User: Which surface of the Saccharospirillaceae proteophosphoglycan does this 63-residue minibinder cover?

Target: MQLEALLQHIGDQKQPPVERWDPPFCGDLDMQIRRNGDWFYQGTPIGRPAMVKLFASVLKREGDDYFLVTPVEKVGLQVEATPFIAVSADRVEDTWIVTNNLGEQQPLDVAHPLDATGDPDNPTLSWRRNLPARVHQNLMYQWQSWALEQGGLDASGRLWLDSGGQRFLLAQT

Starting binder: RRYRRRPPRPGETLAQYAADNLFEFDDELRAAGDDGEEAEEDFEELQERMYRVMFEDALEAAQ

Predicted starting complex, target first:
């Protein structure tokens, strides 16, 4: 599949317009996203991918707090590290297409950047809007190896990863 | 799938009630059918159920 066709397919996926909804806060739901990406409700793992995908589709971040939102209510949940984990990527033309732990895909580009400014050893992706995804160690190793091979190490010891016509800071030696 | 509603428990928020309803509906989807991987169809049905349970008044007002 060519890059342009793949990006169109990714963009055609339906997403609830959670940004348009500003409902009242109605308390916390006993729901937790753990560091390893597992979701729990009332202390019990949510094992069904469709249920996890459903709840993730209405996830909204405000500052350091996370909510599930609807037109009529907003409820809080706990997120231990990040709500998503970038687990793999495939290079298509000049762009890395990243896959997260829920099977969702997005390009690494200016609209979906990698940000290492908070912690250079643990960069995060902006998954949807401001929802962060930590990068799984296996993907970090793949990207570090690839970026070194492409000559991405600069004189100051920063390692740069090219994607989508942009350079992103991947690591600092 | 047929909608079934228990009354809310004392102190239960709408979100807790809706989440429990969604899990019950998901169990019914799995029990009624196939053990196939129909994740996209299941997702759309779960999403519609979520809207009905959590947004029922908003959906009715939109008609």
């Amino acid at each position: 599949m060519q890059l342009e066709a793949l990006l169109q397919h990714i963009g055609d996926q339906k997403q609830p317009p959670v940004e348009r909804w500003d409902p009242p806060f109605c308390g916390d739901l006993d729901m937790q996203i753990r560091r390893n990406g597992d979701w729990f409700y009332q202390g019990t793992p949510i094992g069904r991918p469709a249920m996890v995908k459903l709840f993730a589709s209405v996830l909204k971040r405000e500052g350091d707090d996370y909510f599930l939102v609807t037109p009529v209510e907003k409820v809080g949940l706990q997120v231990e590290a990040t709500p998503f984990i970038a687990v793999s990527a495939d290079r298509v033309e000049d762009t890395w297409i990243v896959t997260n732990n829920l099977g969702e895909q997005q390009p690494l580009d200016v609209a979906h950047p990698l940000d290492a400014t908070g912690d250079p050893d643990n960069p995060t992706l902006s998954w949807r809007r401001n929802l962060p995804a930590r990068v799984h160690q296996n993907l970090m190793y793949q990207w570090q190896s690839w970026a070194l091979e492409q000559g991405g190490l600069d004189a100051s010891g920063r390692l740069w990863l090219d994607s989508g016509g942009q350079r992103f800071l991947l690591a600092q030696t | 799938r047929r909608y079934r509603r228990r009354p809310p428990r004392p102190g239960e928020t709408l979100a807790q009630y809706a989440a429990d309803n969604l899990f019950e509906f998901d169990d019914e989807l799995r029990a009624a059918g196939d053990d196939g991987e129909e994740a996209e169809e299941d997702f759309e049905e779960l999403q519609e159920r979520m809207y009905r349970v959590m947004f029922e008044d908003a959906l009715e007002a939109a008609q």

Advisor: The site spans a largely nonpolar helical stretch, neighboring strands and several loops, with charged side chains among the hydrophobic ones. Every structure and binding effect here is computed by modelling the interface, and none is measured. Each variant is compared with the baseline, the best design up to that point.

User: What does R to N at position 30, in the binder's first helix, do?

Advisor: Predicted affinity is lower. The substitution removes a positive charge, but neither the start nor this variant can be placed reliably on the target, so contacts offer no explanation.

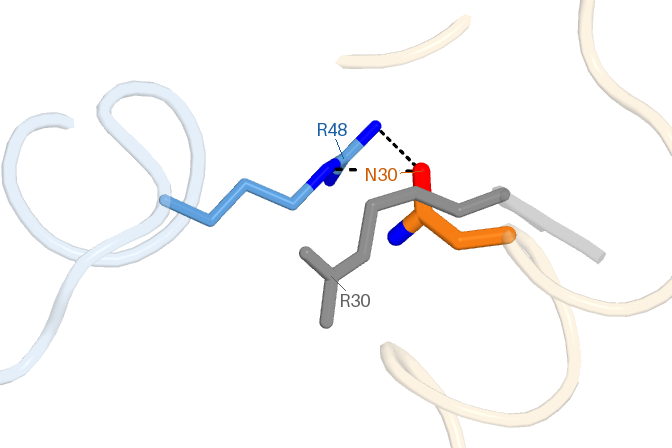
R to N at position 30 is shown with target R48, with the old side chain gray, the new one orange and the target blue. Each close-up shows one of several predicted models, with close polar atoms joined by dashes; a bond that most other predictions lack is treated as absent in the text.

User: And Q to I at position 16, in the same helix?

Advisor: This also lowers predicted affinity, and placement stays uncertain. Isoleucine branches close to the backbone and may suit the helix less well than glutamine.

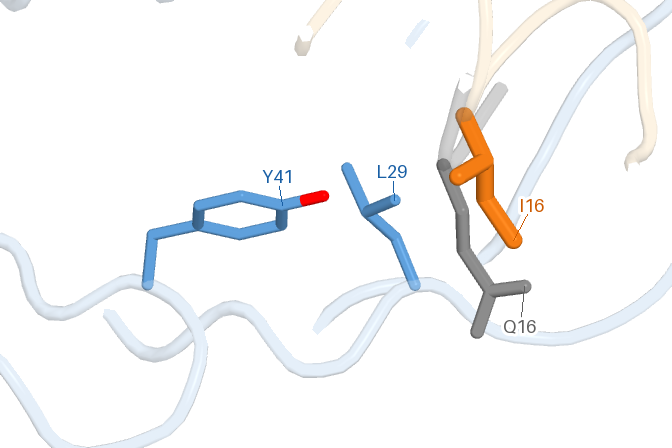
Q to I at position 16, with target L29 and Y41.

User: What about F to M at position 23, also in that helix?

Advisor: Predicted affinity is far higher, and this variant becomes the baseline. The binder now takes a well-defined position, with M23 against target Y41, T44 and M51. Flexible methionine probably fits between them in a way a rigid ring cannot.

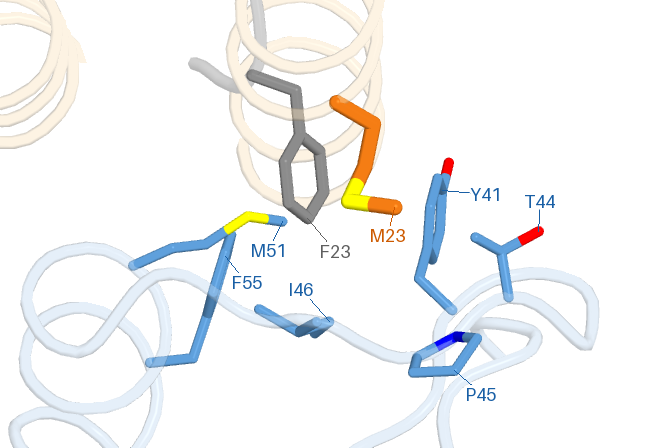
F to M at position 23, with target Y41, T44 and M51.

User: How does T to N at position 13, in the loop before that helix, fare?

Advisor: Much lower predicted affinity follows. Binder T13 rests against target E73 and V75, whereas the variant has no dependable placement. Asparagine lacks threonine's methyl group, which may be needed against this strand.

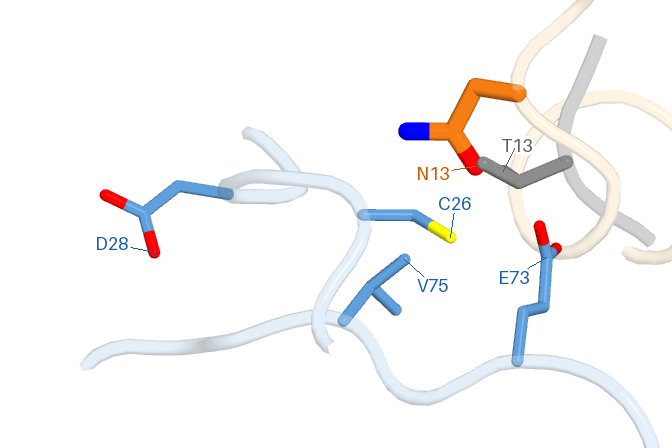
T to N at position 13, with target C26, E73 and V75.

User: What happens with A to S at position 19, in the first helix?

Advisor: Predicted affinity is far lower. Binder A19 nestles against target Y41 and F55, and with serine the binding arrangement becomes uncertain. Burying a hydroxyl beside those rings without a hydrogen-bond partner is a plausible cost.

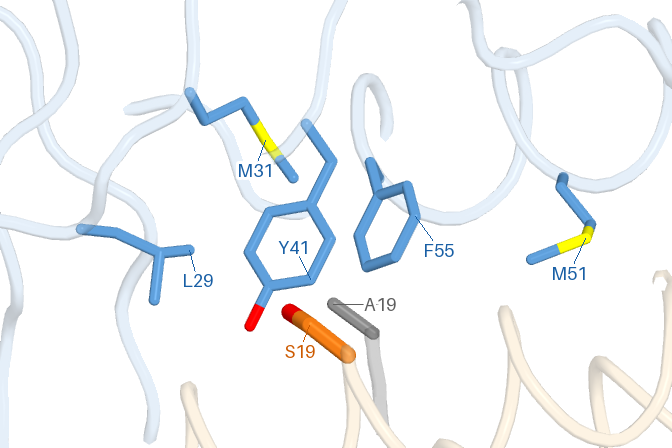
A to S at position 19, with target M31, Y41 and F55.

User: And M to L at position 23?

Advisor: Leucine gives lower predicted affinity. It keeps methionine's contacts with target Y41 and M51 but misses T44, and binder F55 loses target P16. The shorter, branched chain seems to reach less of the site.

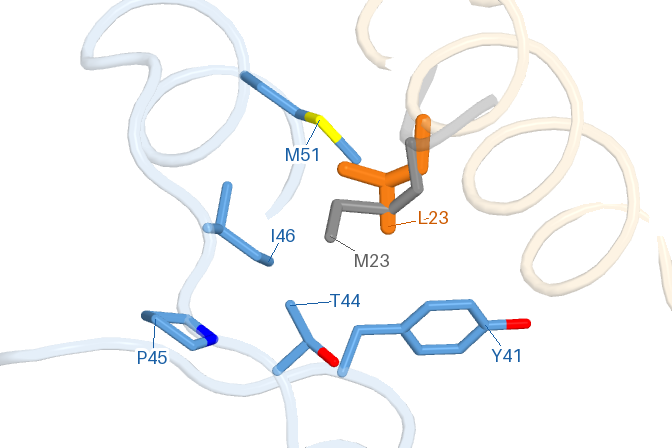
M to L at position 23, with target Y41, T44 and M51.

User: In the second helix, what does F to V at position 43 do?

Advisor: It lowers predicted affinity. Binder F43 lies against target R48 and M51, while valine, probably too short, makes no lasting contact. The salt bridge from binder E40 to target R48 goes, as does binder F55's contact with target V58. Binder L22 and D26 gain contacts with target F55 and M51 respectively, without making up the loss.

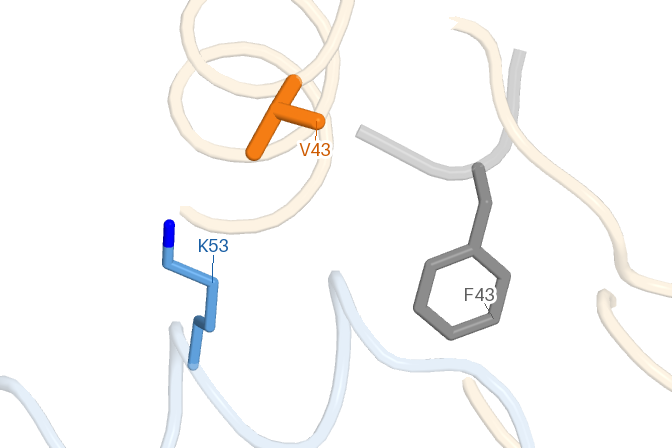
F to V at position 43, with target K53 and the old binder overlaid on the new pose.

User: What about M to T at position 54, farther along that helix?

Advisor: Predicted affinity comes out lower. Binder M54 reaches target F55 and T70, but threonine only grazes T70, suggesting that a long nonpolar chain is useful here. Binder F55 also trades target P16 and W21 for L54.

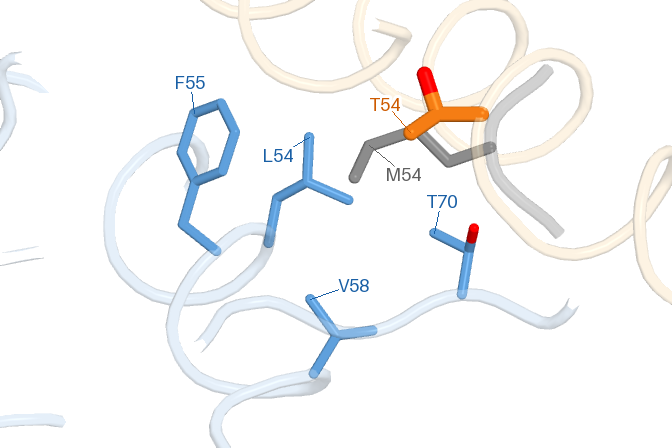
M to T at position 54, with target L54, F55 and T70.

User: How about Q to E at position 16?

Advisor: Predicted affinity is much lower. Binder Q16 leans on target L29, and with glutamate the complex is no longer clearly defined. The shapes are similar, so a negative charge beside that leucine is the likely problem.

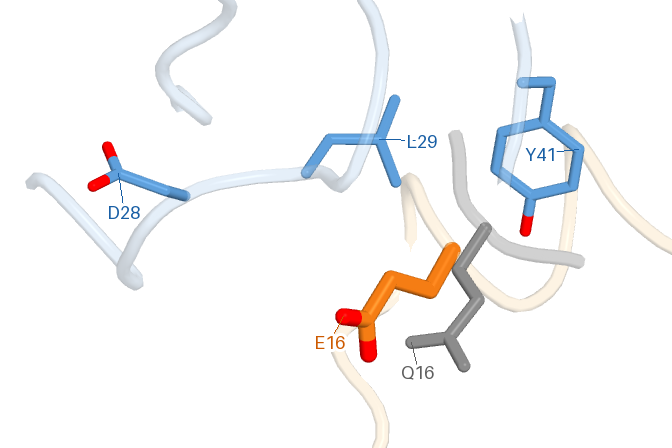
Q to E at position 16, with target D28, L29 and Y41.

User: And F to Q at position 43?

Advisor: The variant has lower predicted affinity. Glutamine touches target A50 in place of R48 and M51. Binder E40 again loses its salt bridge, binder R30 comes near the like-charged target R48, and other packing contacts come and go. As with valine, losing the ring appears to unsettle the region around target R48.

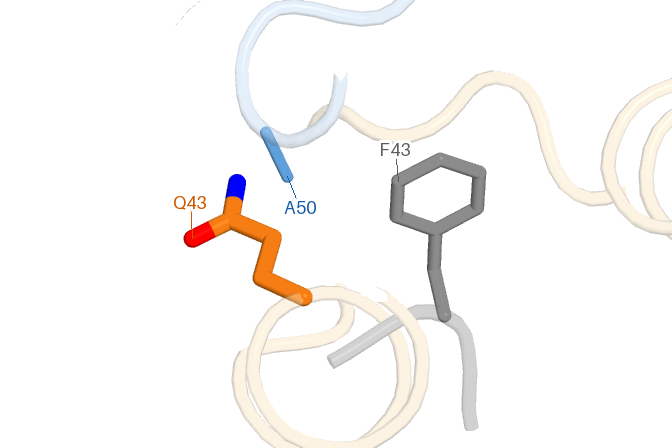
F to Q at position 43, with target A50 and the old binder overlaid on the new pose.

User: What does L to Y at position 29, in the binder's first helix, change?

Advisor: Predicted affinity is lower. Both side chains merely brush target R48, so the contacts leave this unexplained.

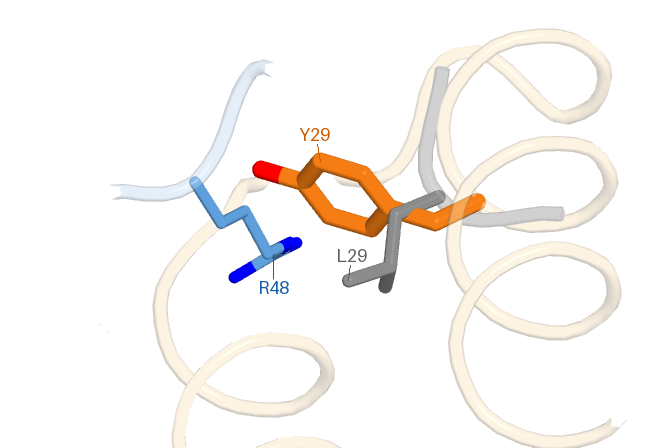
L to Y at position 29, with target R48.

User: What about A to W at position 19?

Advisor: Tryptophan makes predicted affinity far lower, and the binder loses its settled position. The space alanine occupies against target Y41 and F55 probably cannot hold so large a ring system.

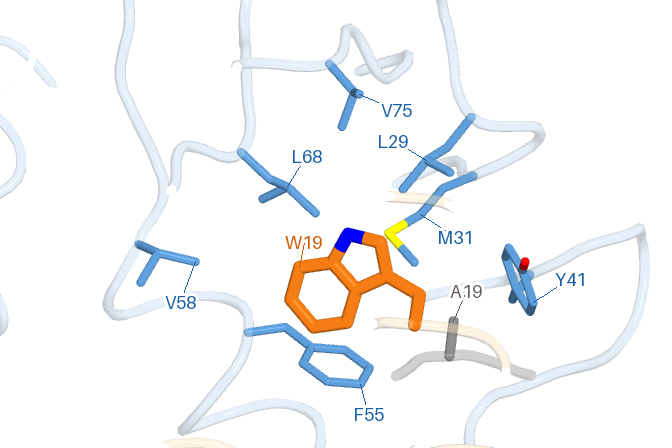
A to W at position 19, with target M31, Y41, F55 and L68.

User: And M to Y at position 23?

Advisor: Predicted affinity is much lower. Methionine's packing with target Y41, T44 and M51 gives way to an uncertain arrangement. This echoes the starting phenylalanine and suggests that aromatic rings fit poorly here.

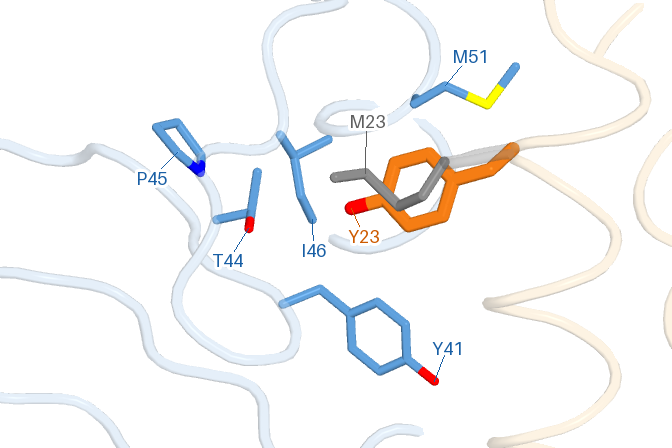
M to Y at position 23, with target Y41, T44 and M51.

User: How does Q to V at position 47, in the second helix, fare?

Advisor: Predicted affinity is far higher, so V47 joins M23 in the baseline. Glutamine and valine both contact target A50 and L54. Those side chains offer an amide no hydrogen bonds, so a compact nonpolar group probably matches the same patch better.

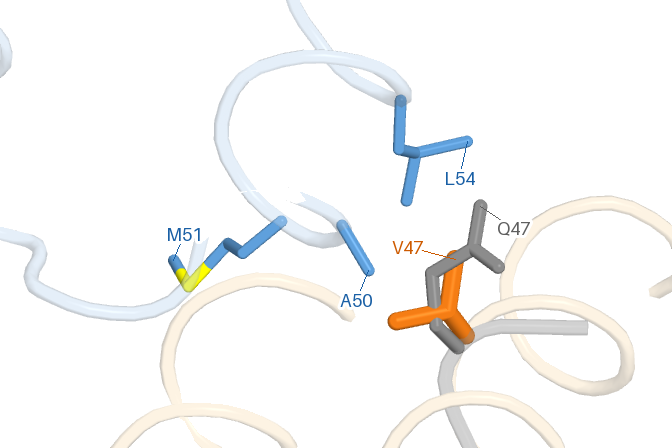
Q to V at position 47, with target A50, M51 and L54.

User: What about L to V at position 14, early in the first helix?

Advisor: Predicted affinity is essentially unchanged, and the baseline keeps L14. Either residue sits against target E73 and makes a backbone hydrogen bond to it, which may explain the tolerance. Elsewhere, binder M54 gains target L54 while binder Y51 loses target P16.

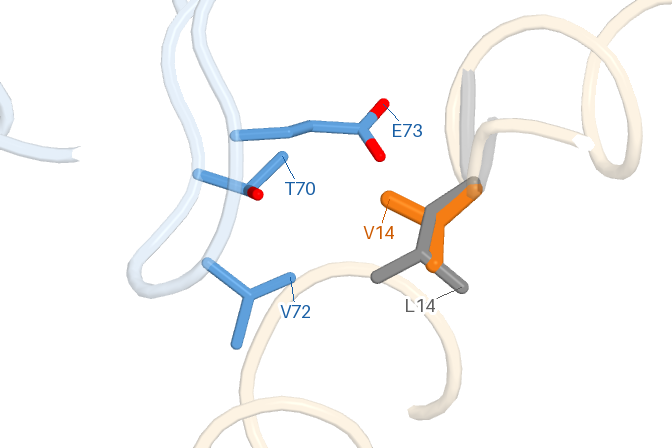
L to V at position 14, with target T70, V72 and E73.

User: And F to I at position 55, in the binder's second helix?

Advisor: Higher predicted affinity results, and I55 enters the baseline. Phenylalanine contacts target P16, W21, V58 and P71, while isoleucine keeps only W21. The contacts alone do not explain the gain, though a smaller side chain might let the helix settle more comfortably.

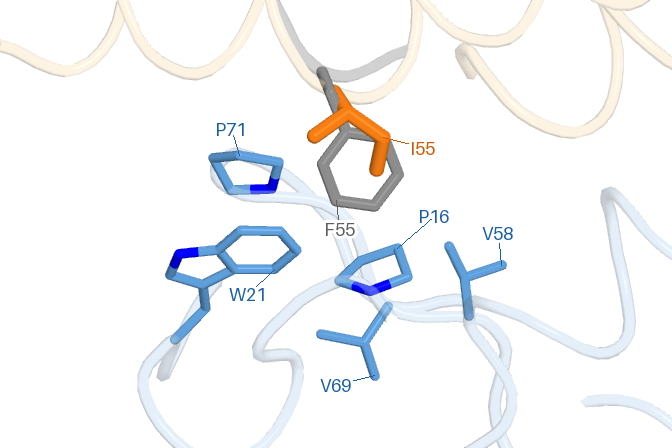
F to I at position 55, with target P16, W21, V58 and P71.

User: What does A to K at position 19 do?

Advisor: Predicted affinity is far lower, and the binder cannot be positioned with confidence. Lysine brings length and charge where alanine meets target Y41 and F55. Taken with serine and tryptophan, it points to a tight, nonpolar space.

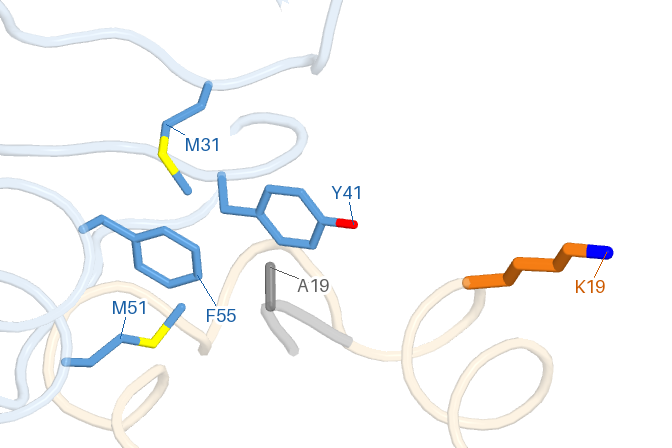
A to K at position 19, with target Y41, M51 and F55 and the variant overlaid on the earlier design's pose.

User: Which design is best overall?

Advisor: The one combining F to M at position 23, Q to V at position 47 and F to I at position 55. Its predicted affinity is far higher than the start's, and its interface is modelled with confidence.

Final binder: RRYRRRPPRPGETLAQYAADNLMEFDDELRAAGDDGEEAEEDFEELVERMYRVMIEDALEAAQ

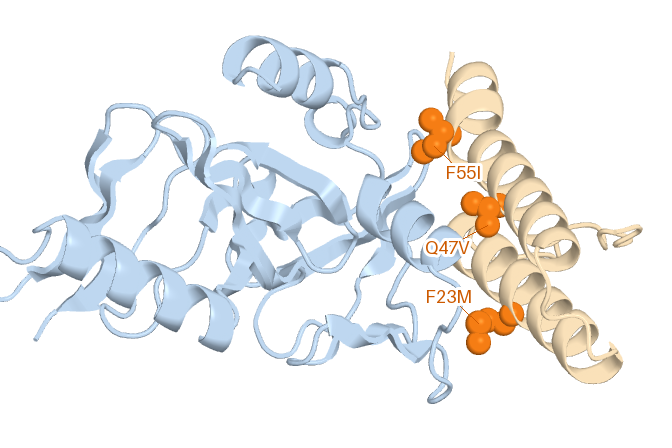
The final complex, with the target pale blue, the binder pale orange and side chains that differ from the start as orange spheres.

User: So what does this target want from a binder?

Advisor: The predictions favor two helices presenting nonpolar side chains of well-matched size. On the first, that means tiny A19 against target Y41 and F55, and flexible M23 against target Y41, T44 and M51. On the second, it means aromatic F43 against target R48 and M51, compact V47 against target A50 and L54, long M54 against target L54, F55 and T70, and aliphatic I55 against target W21.

Polar residues complete the modelled interface. Binder T13 meets target E73 and V75, and neutral Q16 covers target L29. Binder D20 hydrogen-bonds to target Y41, and binder D26 and E40 form salt bridges with target R48, although no variant tests those acids. Binder position 14 keeps its backbone hydrogen bond with either leucine or valine.

On the binder, the predictions argue against polarity or bulk at 19, rings or leucine at 23, asparagine at 13, negative charge at 16, and smaller or more polar side chains at 43 and 54.